# Nanobody design against a winged helix-turn-helix transcriptional regulator

The starting design is a 118-residue nanobody that meets its target, a winged helix-turn-helix transcriptional regulator from Gammaproteobacteria, with all three CDR loops. Every structure and binding effect described here is a computed estimate, not a measurement.

Target sequence: MLSVIAQTLAQNAPVNASVNAPVNVTGLKTPEALLRLLHDNNQLTRQQLADILGKDVRTIARALAKLQQAGKLTRIGSDKTGHWEVHL

Starting design: QVQLQESGGGLVQAGGSLRLSCAASGYSSIIYRMGWYRQAPGKEREFVAAIALVGRTRYADSVKGRFTISRDNAKNTVYLQMNSLKPEDTAVYYCAATTIANLNTEYWGQGTQVTVSS

Backbone model:
């Protein structure tokens, strides 16, 4: 953990506050939560998704595979340097 | 941009309790991790407690058993219940948060003063 004070500027936040848009992904089923997380950050790894959702990485991997099979998600590039593309 | 507003600080006698709150606003992404840090005069800012989106918590050894962190995901608000306060807990307490969209960026509040008298 960093011991030095850091002030970070959030320059790209929308002007309208997202008070009316909080998303509680912990209340969603796993496939829906994965799509929402990957919409927010398409570079999340399987392990990061597992950690975020508090689930086994193999459960996450299976859910991602099903989303890919259903055409809702595409992996672009490698597991290490690639990213996800989320489809409607 | 994410804005964090702390509240609940003040003066309390040793052995007493305080509850800090921090409300997040101005976000367009899921707030993943929220936490508390503190800085006493002449010392480096130090970690106090953190809570992840799914409720997993971490605490500094110096506060375990006395402090409890919790969050309300619907309001993106984090709380720090501080019990059995000691003079050594006197510090400015800062709220911190990260978003899913940018896991490497921490957003900080302005801080709230907690003073524990003997």
């Amino acid at each position: 953990m960093l011991s030095v004070i850091a002030q970070t500027l959030a320059q790209n936040a929308p002007v309208n506050a997202s008070v009316n848009a909080p998303v509680n992904v912990t209340g969603l089923k796993t496939p829906e939560a994965l799509l929402r997380l990957l919409h927010d950050n398409n570079q999340l790894t399987r392990q990061q998704l597992a950690d975020i959702l508090g689930k086994d990485v193999r459960t996450i991997a299976r859910a991602l595979a099903k989303l890919q099979q259903a055409g809702k998600l595409t992996r672009i590039g490698s597991d290490k340097t690639g990213h996800w593309e989320v489809h409607l | 941009q994410v804005q964090l507003q702390e509240s609940g600080g003040g003066l309390v006698q040793a052995g007493g309790s305080l509850r800090l709150s921090c409300a997040a606003s101005g976000y367009s992404s899921i707030i993943y991790r929220m936490g508390w840090y503190r800085q006493a005069p002449g010392k480096e800012r130090e970690f106090v407690a953190a809570i992840a989106l799914v409720g997993r918590t971490r605490y500094a050894d110096s506060v375990k058993g006395r402090f409890t962190i919790s969050r309300d995901n619907a309001k993106n608000t984090v709380y720090l219940q501080m019990n059995s306060l000691k003079p050594e807990d006197t510090a400015v307490y800062y709220c911190a948060a990260t978003t899913i969209a940018n896991l490497n960026t921490e957003y900080w509040g302005q801080g709230t003063q907690v003073t524990v008298s003997s």

Residues are numbered sequentially along each chain, not by an antibody scheme. In CDR1, I30 rests against the target's V25, R36 and D40, and both its backbone and S29 hydrogen-bond to D40. Binder Y27 lies against target P22, and binder Y32 against target I52. In CDR2, L53 meets the target's V25, and V54 meets the target's own L53. In CDR3, I100 sits against the target's L37, D40 and I52, with a backbone hydrogen bond to N41.

Each design makes one replacement in the parent sequence, the best so far.

1. What does L103D in CDR3 do to binding? It gives a large predicted loss. The leucine brushes the target's N41, L44 and Q48, while the aspartate design cannot be placed reliably. A charge may be hard to accommodate beside the nonpolar L44. The parent stays.

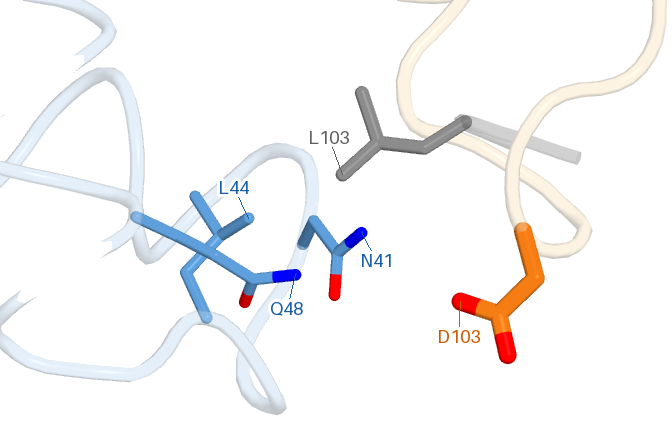
L103D overlaid on the parent's pose near target N41, L44 and Q48, with the old side chain gray, the new one orange and target residues blue. Here and below, any dashes link polar atoms that lie close in one sampled model; the description keeps to bonds found in a majority of the models.

2. How does S29Y in CDR1 fare? Computed binding goes down. The serine hydrogen-bonds to the target's D40, whereas the tyrosine design finds no convincing position. The ring may be too bulky here, and it is not kept.

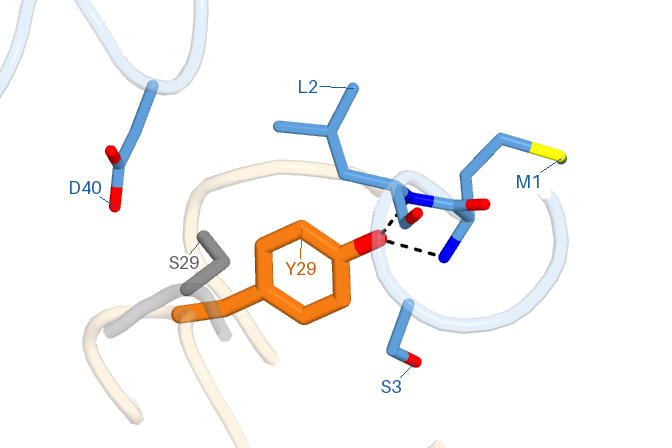
S29Y with target M1, L2, S3 and D40.

3. What follows from A52D in CDR2? A predicted gain follows, and this design becomes the parent sequence. Neither side chain keeps a contact with the target, but the nanobody repositions and its R56 gains a hydrogen bond to the backbone of target D51. The benefit seems indirect, perhaps through the shape of CDR2.

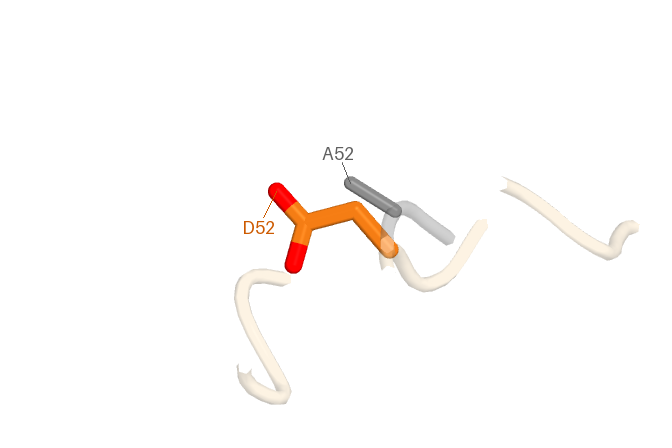
A52D, with no target residue close enough to draw.

4. What is the effect of L103M in CDR3? Computed binding holds about level. Leucine's light contacts with the target's N41, L44 and Q48 give way to methionine resting against I52, while binder V54 loses contact with target T26. The changes may offset each other, and leucine remains.

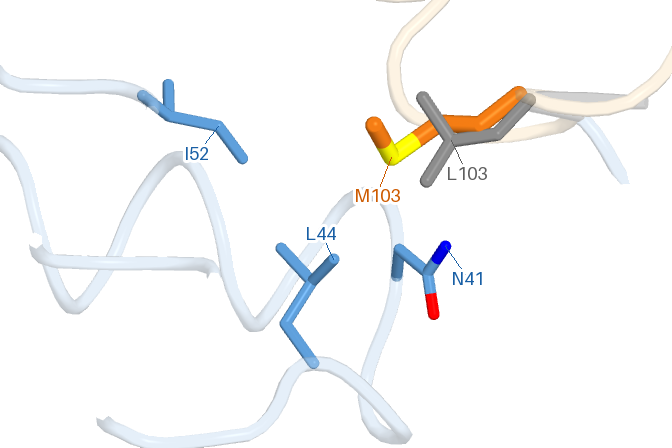
L103M with target N41, L44 and I52, the parent overlaid on the new pose.

5. How does Y27N in CDR1 compare with the parent? It is computed to be roughly neutral. The tyrosine, now lying against the target's A17, gives way to an asparagine with no lasting contact, and the binder moves. The ring's contact appears to add little, though the parent is retained.

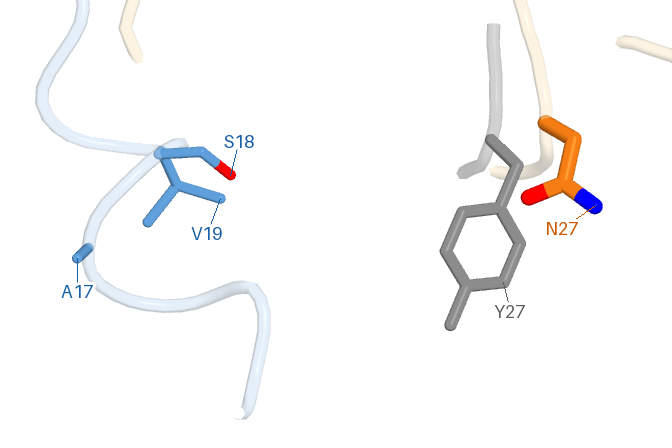
Y27N with target A17, S18 and V19.

6. What happens with S28W in CDR1? Computed binding drops sharply, so serine stays. Neither residue touches the target consistently, so direct contacts do not explain the result. The binder does move, possibly because the large indole disturbs the loop.

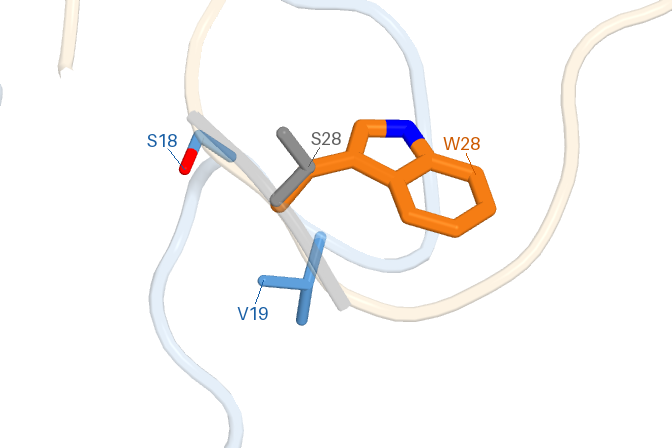
S28W with target S18 and V19.

7. What does G26Y in CDR1 bring? It is computed to be favorable and joins A52D in the parent sequence. Neither glycine nor tyrosine holds a contact with the target, leaving the gain unexplained. One possibility is that replacing a flexible glycine steadies CDR1.

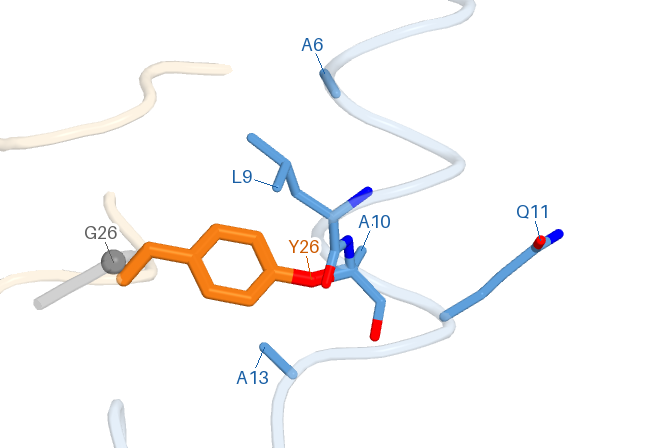
G26Y with target A6, L9, A10, Q11 and A13, the parent overlaid on the new pose.

8. How does Y26F at the same position fare? Predicted binding is essentially unchanged. Tyrosine has no regular partner, while phenylalanine's backbone hydrogen-bonds to the target's N20. The hydroxyl seems dispensable and the new bond brings no clear advantage, so tyrosine stays.

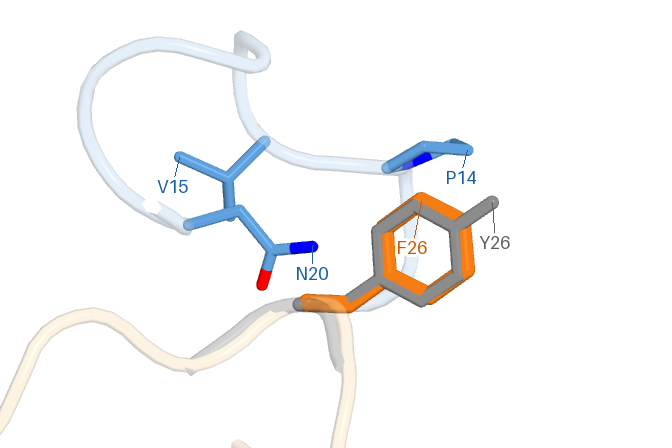
Y26F with target P14, V15 and N20, the parent overlaid on the new pose.

9. What comes of Y27L in CDR1? There is little predicted change, and the parent stands. The tyrosine now lies against the target's S18 and hydrogen-bonds to its backbone, whereas leucine only grazes N20 as the binder resettles. With asparagine also tolerated, this position seems undemanding.

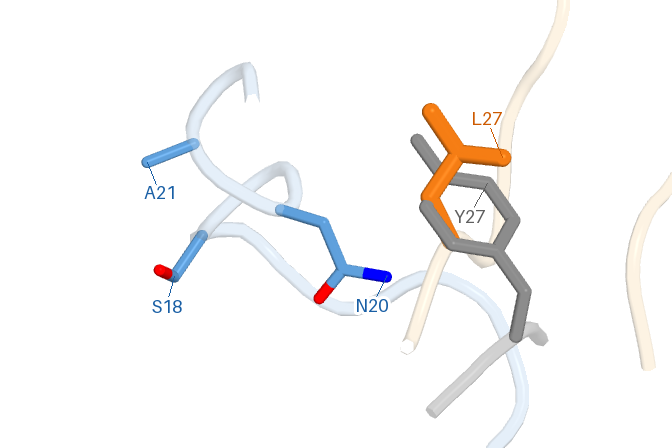
Y27L with target S18, N20 and A21.

10. What does L103F do in CDR3? It is computed to be unfavorable and is set aside. Phenylalanine presses against the target's L44 and I52, where leucine only skims N41, L44 and Q48. Since methionine reaches I52 without a predicted loss, the rigid ring may fit less well than an aliphatic chain.

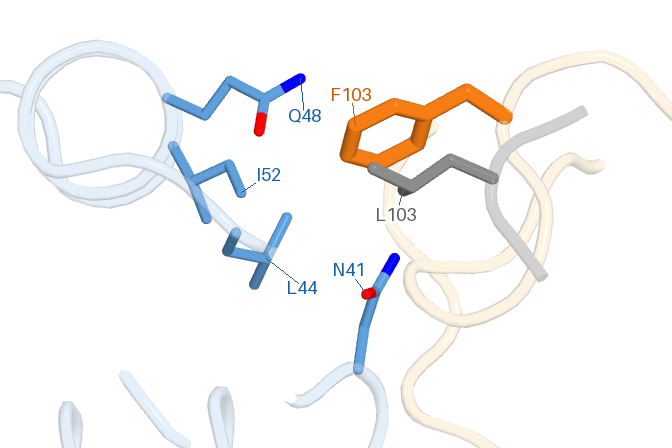
L103F with target N41, L44, Q48 and I52.

11. How does binding respond to S29G in CDR1? Computed binding goes up, and the replacement joins G26Y and A52D in the parent sequence. Serine's hydrogen bond to the target's D40 disappears, and glycine only brushes R36 and D40, but binder S28 gains a backbone hydrogen bond to R36. Removing the side chain may let the loop settle closer to this helix.

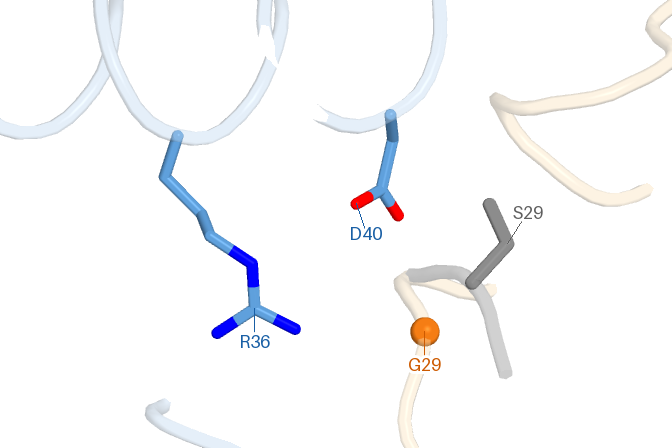
S29G with target R36 and D40.

12. What is the result of I30R in CDR1? The predicted loss is large, and isoleucine remains. It nestles against the target's V25, R36, L37 and D40, with a backbone hydrogen bond to D40, while arginine yields no dependable binding arrangement. A positive charge probably suits neither the nonpolar patch nor the nearby R36.

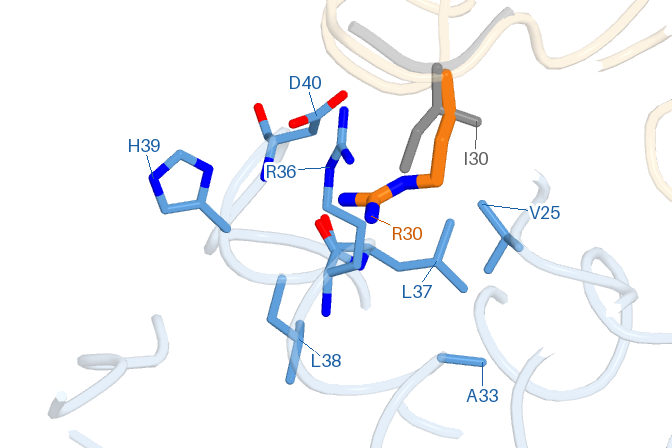
I30R overlaid on the parent's pose near target V25, R36, L37 and D40.

13. What follows from R56S in CDR2? It is computed to be strongly unfavorable and is dropped. Arginine hydrogen-bonds to the backbone of target D51, and with serine the complex becomes uncertain. Serine is probably too short to make that link.

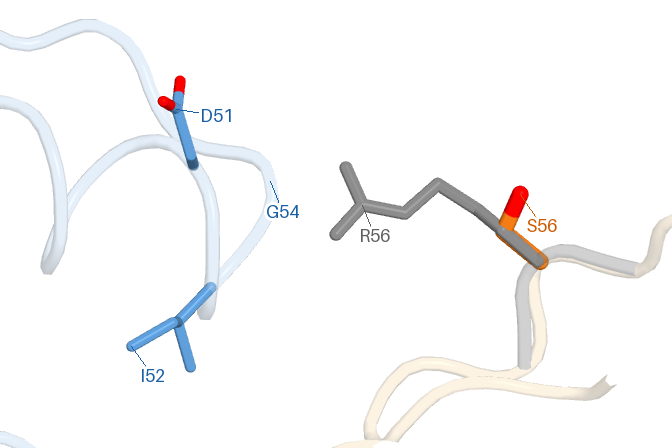
R56S overlaid on the parent's pose near target D51, I52 and G54.

14. How does Y32R in CDR1 turn out? Computed binding falls steeply, so the parent is kept. Tyrosine lies against the target's I52, while the arginine design has no well-defined placement. A flexible, charged side chain is likely a poor substitute for a ring covering this nonpolar residue.

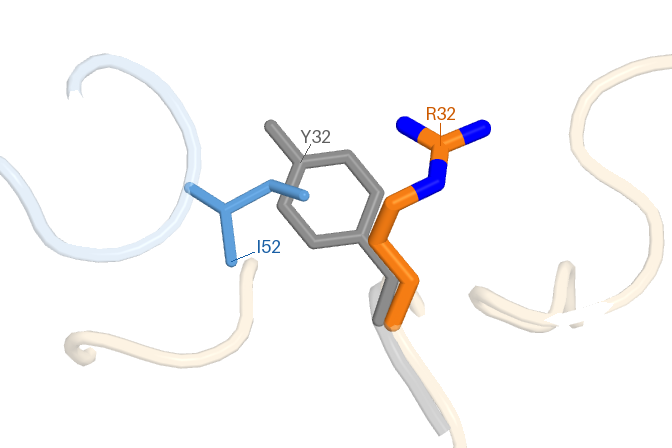
Y32R overlaid on the parent's pose near target I52.

15. What does G29Y in CDR1 do? It gives a predicted loss, and glycine stays. Glycine lightly meets the target's R36 and D40, while tyrosine grazes only D40, although binder L53 gains contact with target T26. Tyrosine has now fared worse than both serine and glycine, suggesting that this position needs to be small.

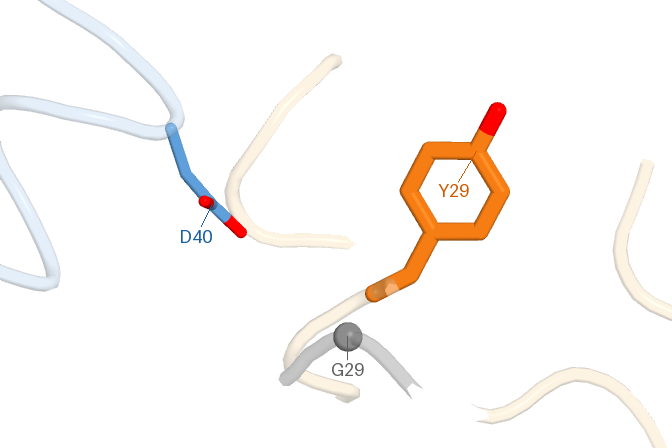
G29Y with target D40, the parent overlaid on the new pose.

16. What is the effect of A101G in CDR3? Computed binding goes down, and alanine is retained. Both residues just brush the target's D40 and N41, so the contacts offer no explanation. Glycine may loosen the loop beside binder I100.

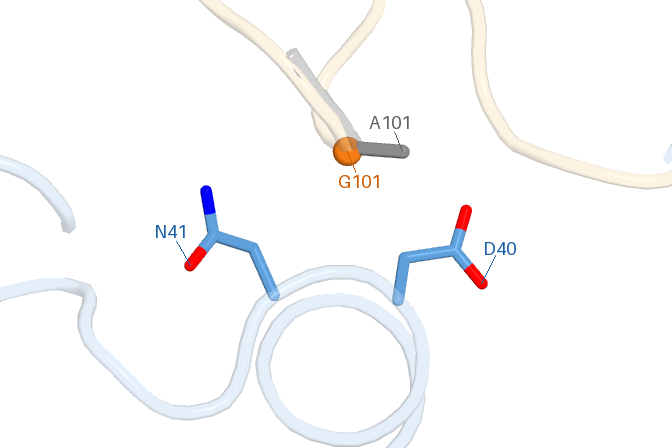
A101G with target D40 and N41, the parent overlaid on the new pose.

17. How does I30Y in CDR1 compare? It is computed to be about even with the parent, which stays. Tyrosine keeps isoleucine's contacts with the target's V25, R36 and L37 and the backbone bond to D40, adds P22 and V23, and hydrogen-bonds to the V23 backbone. However, it no longer rests against D40, the binder moves, and S28 loses its bond to target R36, which may cancel the additions.

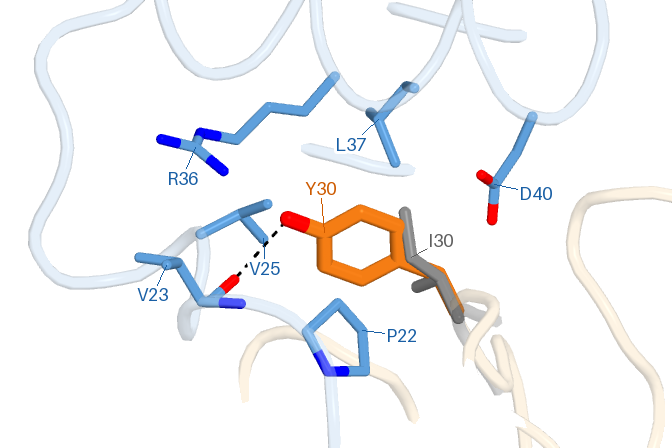
I30Y with target P22, V23, V25, R36, L37 and D40, the parent overlaid on the new pose.

18. What happens with R56H in CDR2? A large predicted loss results, and arginine remains. Its hydrogen bond to the backbone of target D51 disappears, and histidine finds no lasting partner. Together with serine's result, this suggests that arginine's reach, and perhaps its charge, matters.

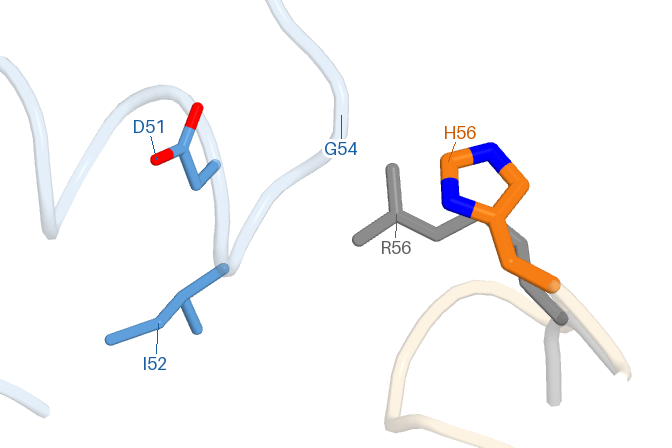
R56H with target D51, I52 and G54.

19. What does I100Y in CDR3 bring? Computed binding goes down sharply, and the replacement is discarded. Isoleucine fits among the target's L37, D40 and I52 and makes a backbone hydrogen bond to N41, whereas the tyrosine design cannot be positioned with confidence. The space is probably too tight for the ring.

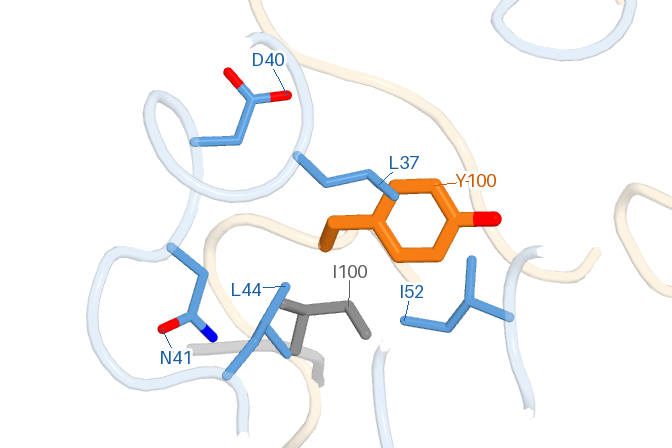
I100Y with target L37, D40, N41, L44 and I52.

The best design carries G26Y, S29G and A52D. It shows a large predicted gain over the start, with a confidently modelled interface that also places framework N73 and N76 against the target's N24 and P22, respectively.

Final design: QVQLQESGGGLVQAGGSLRLSCAASYYSGIIYRMGWYRQAPGKEREFVAAIDLVGRTRYADSVKGRFTISRDNAKNTVYLQMNSLKPEDTAVYYCAATTIANLNTEYWGQGTQVTVSS

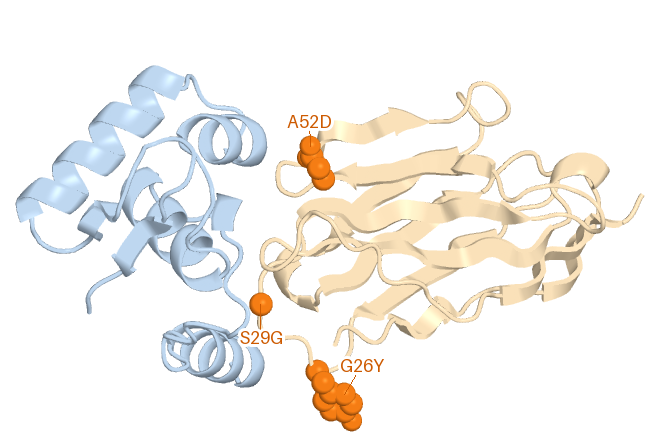
The final complex, with the target pale blue, the binder pale orange and side chains that differ from the start as orange spheres.

Against this target, the predictions favor nonpolar cover for its V25, L37 and I52, supported by hydrogen bonds involving the backbone. On the binder, that means isoleucine at 100, isoleucine or tyrosine at 30, tyrosine at 32, and arginine at 56 to reach the target's D51 backbone.

Around this core of the binder, they favor glycine at 29, aspartate at 52, an aromatic ring at 26, alanine at 101, and leucine or methionine at 103, while position 27 is permissive. They disfavor arginine at 30 or 32, aspartate at 103, large rings at 28, 29, 100 or 103, shorter side chains at 56, and glycine at 101. The predicted gains come from residues that touch the target little or not at all, so the way the loops present the core appears to matter more than adding contacts.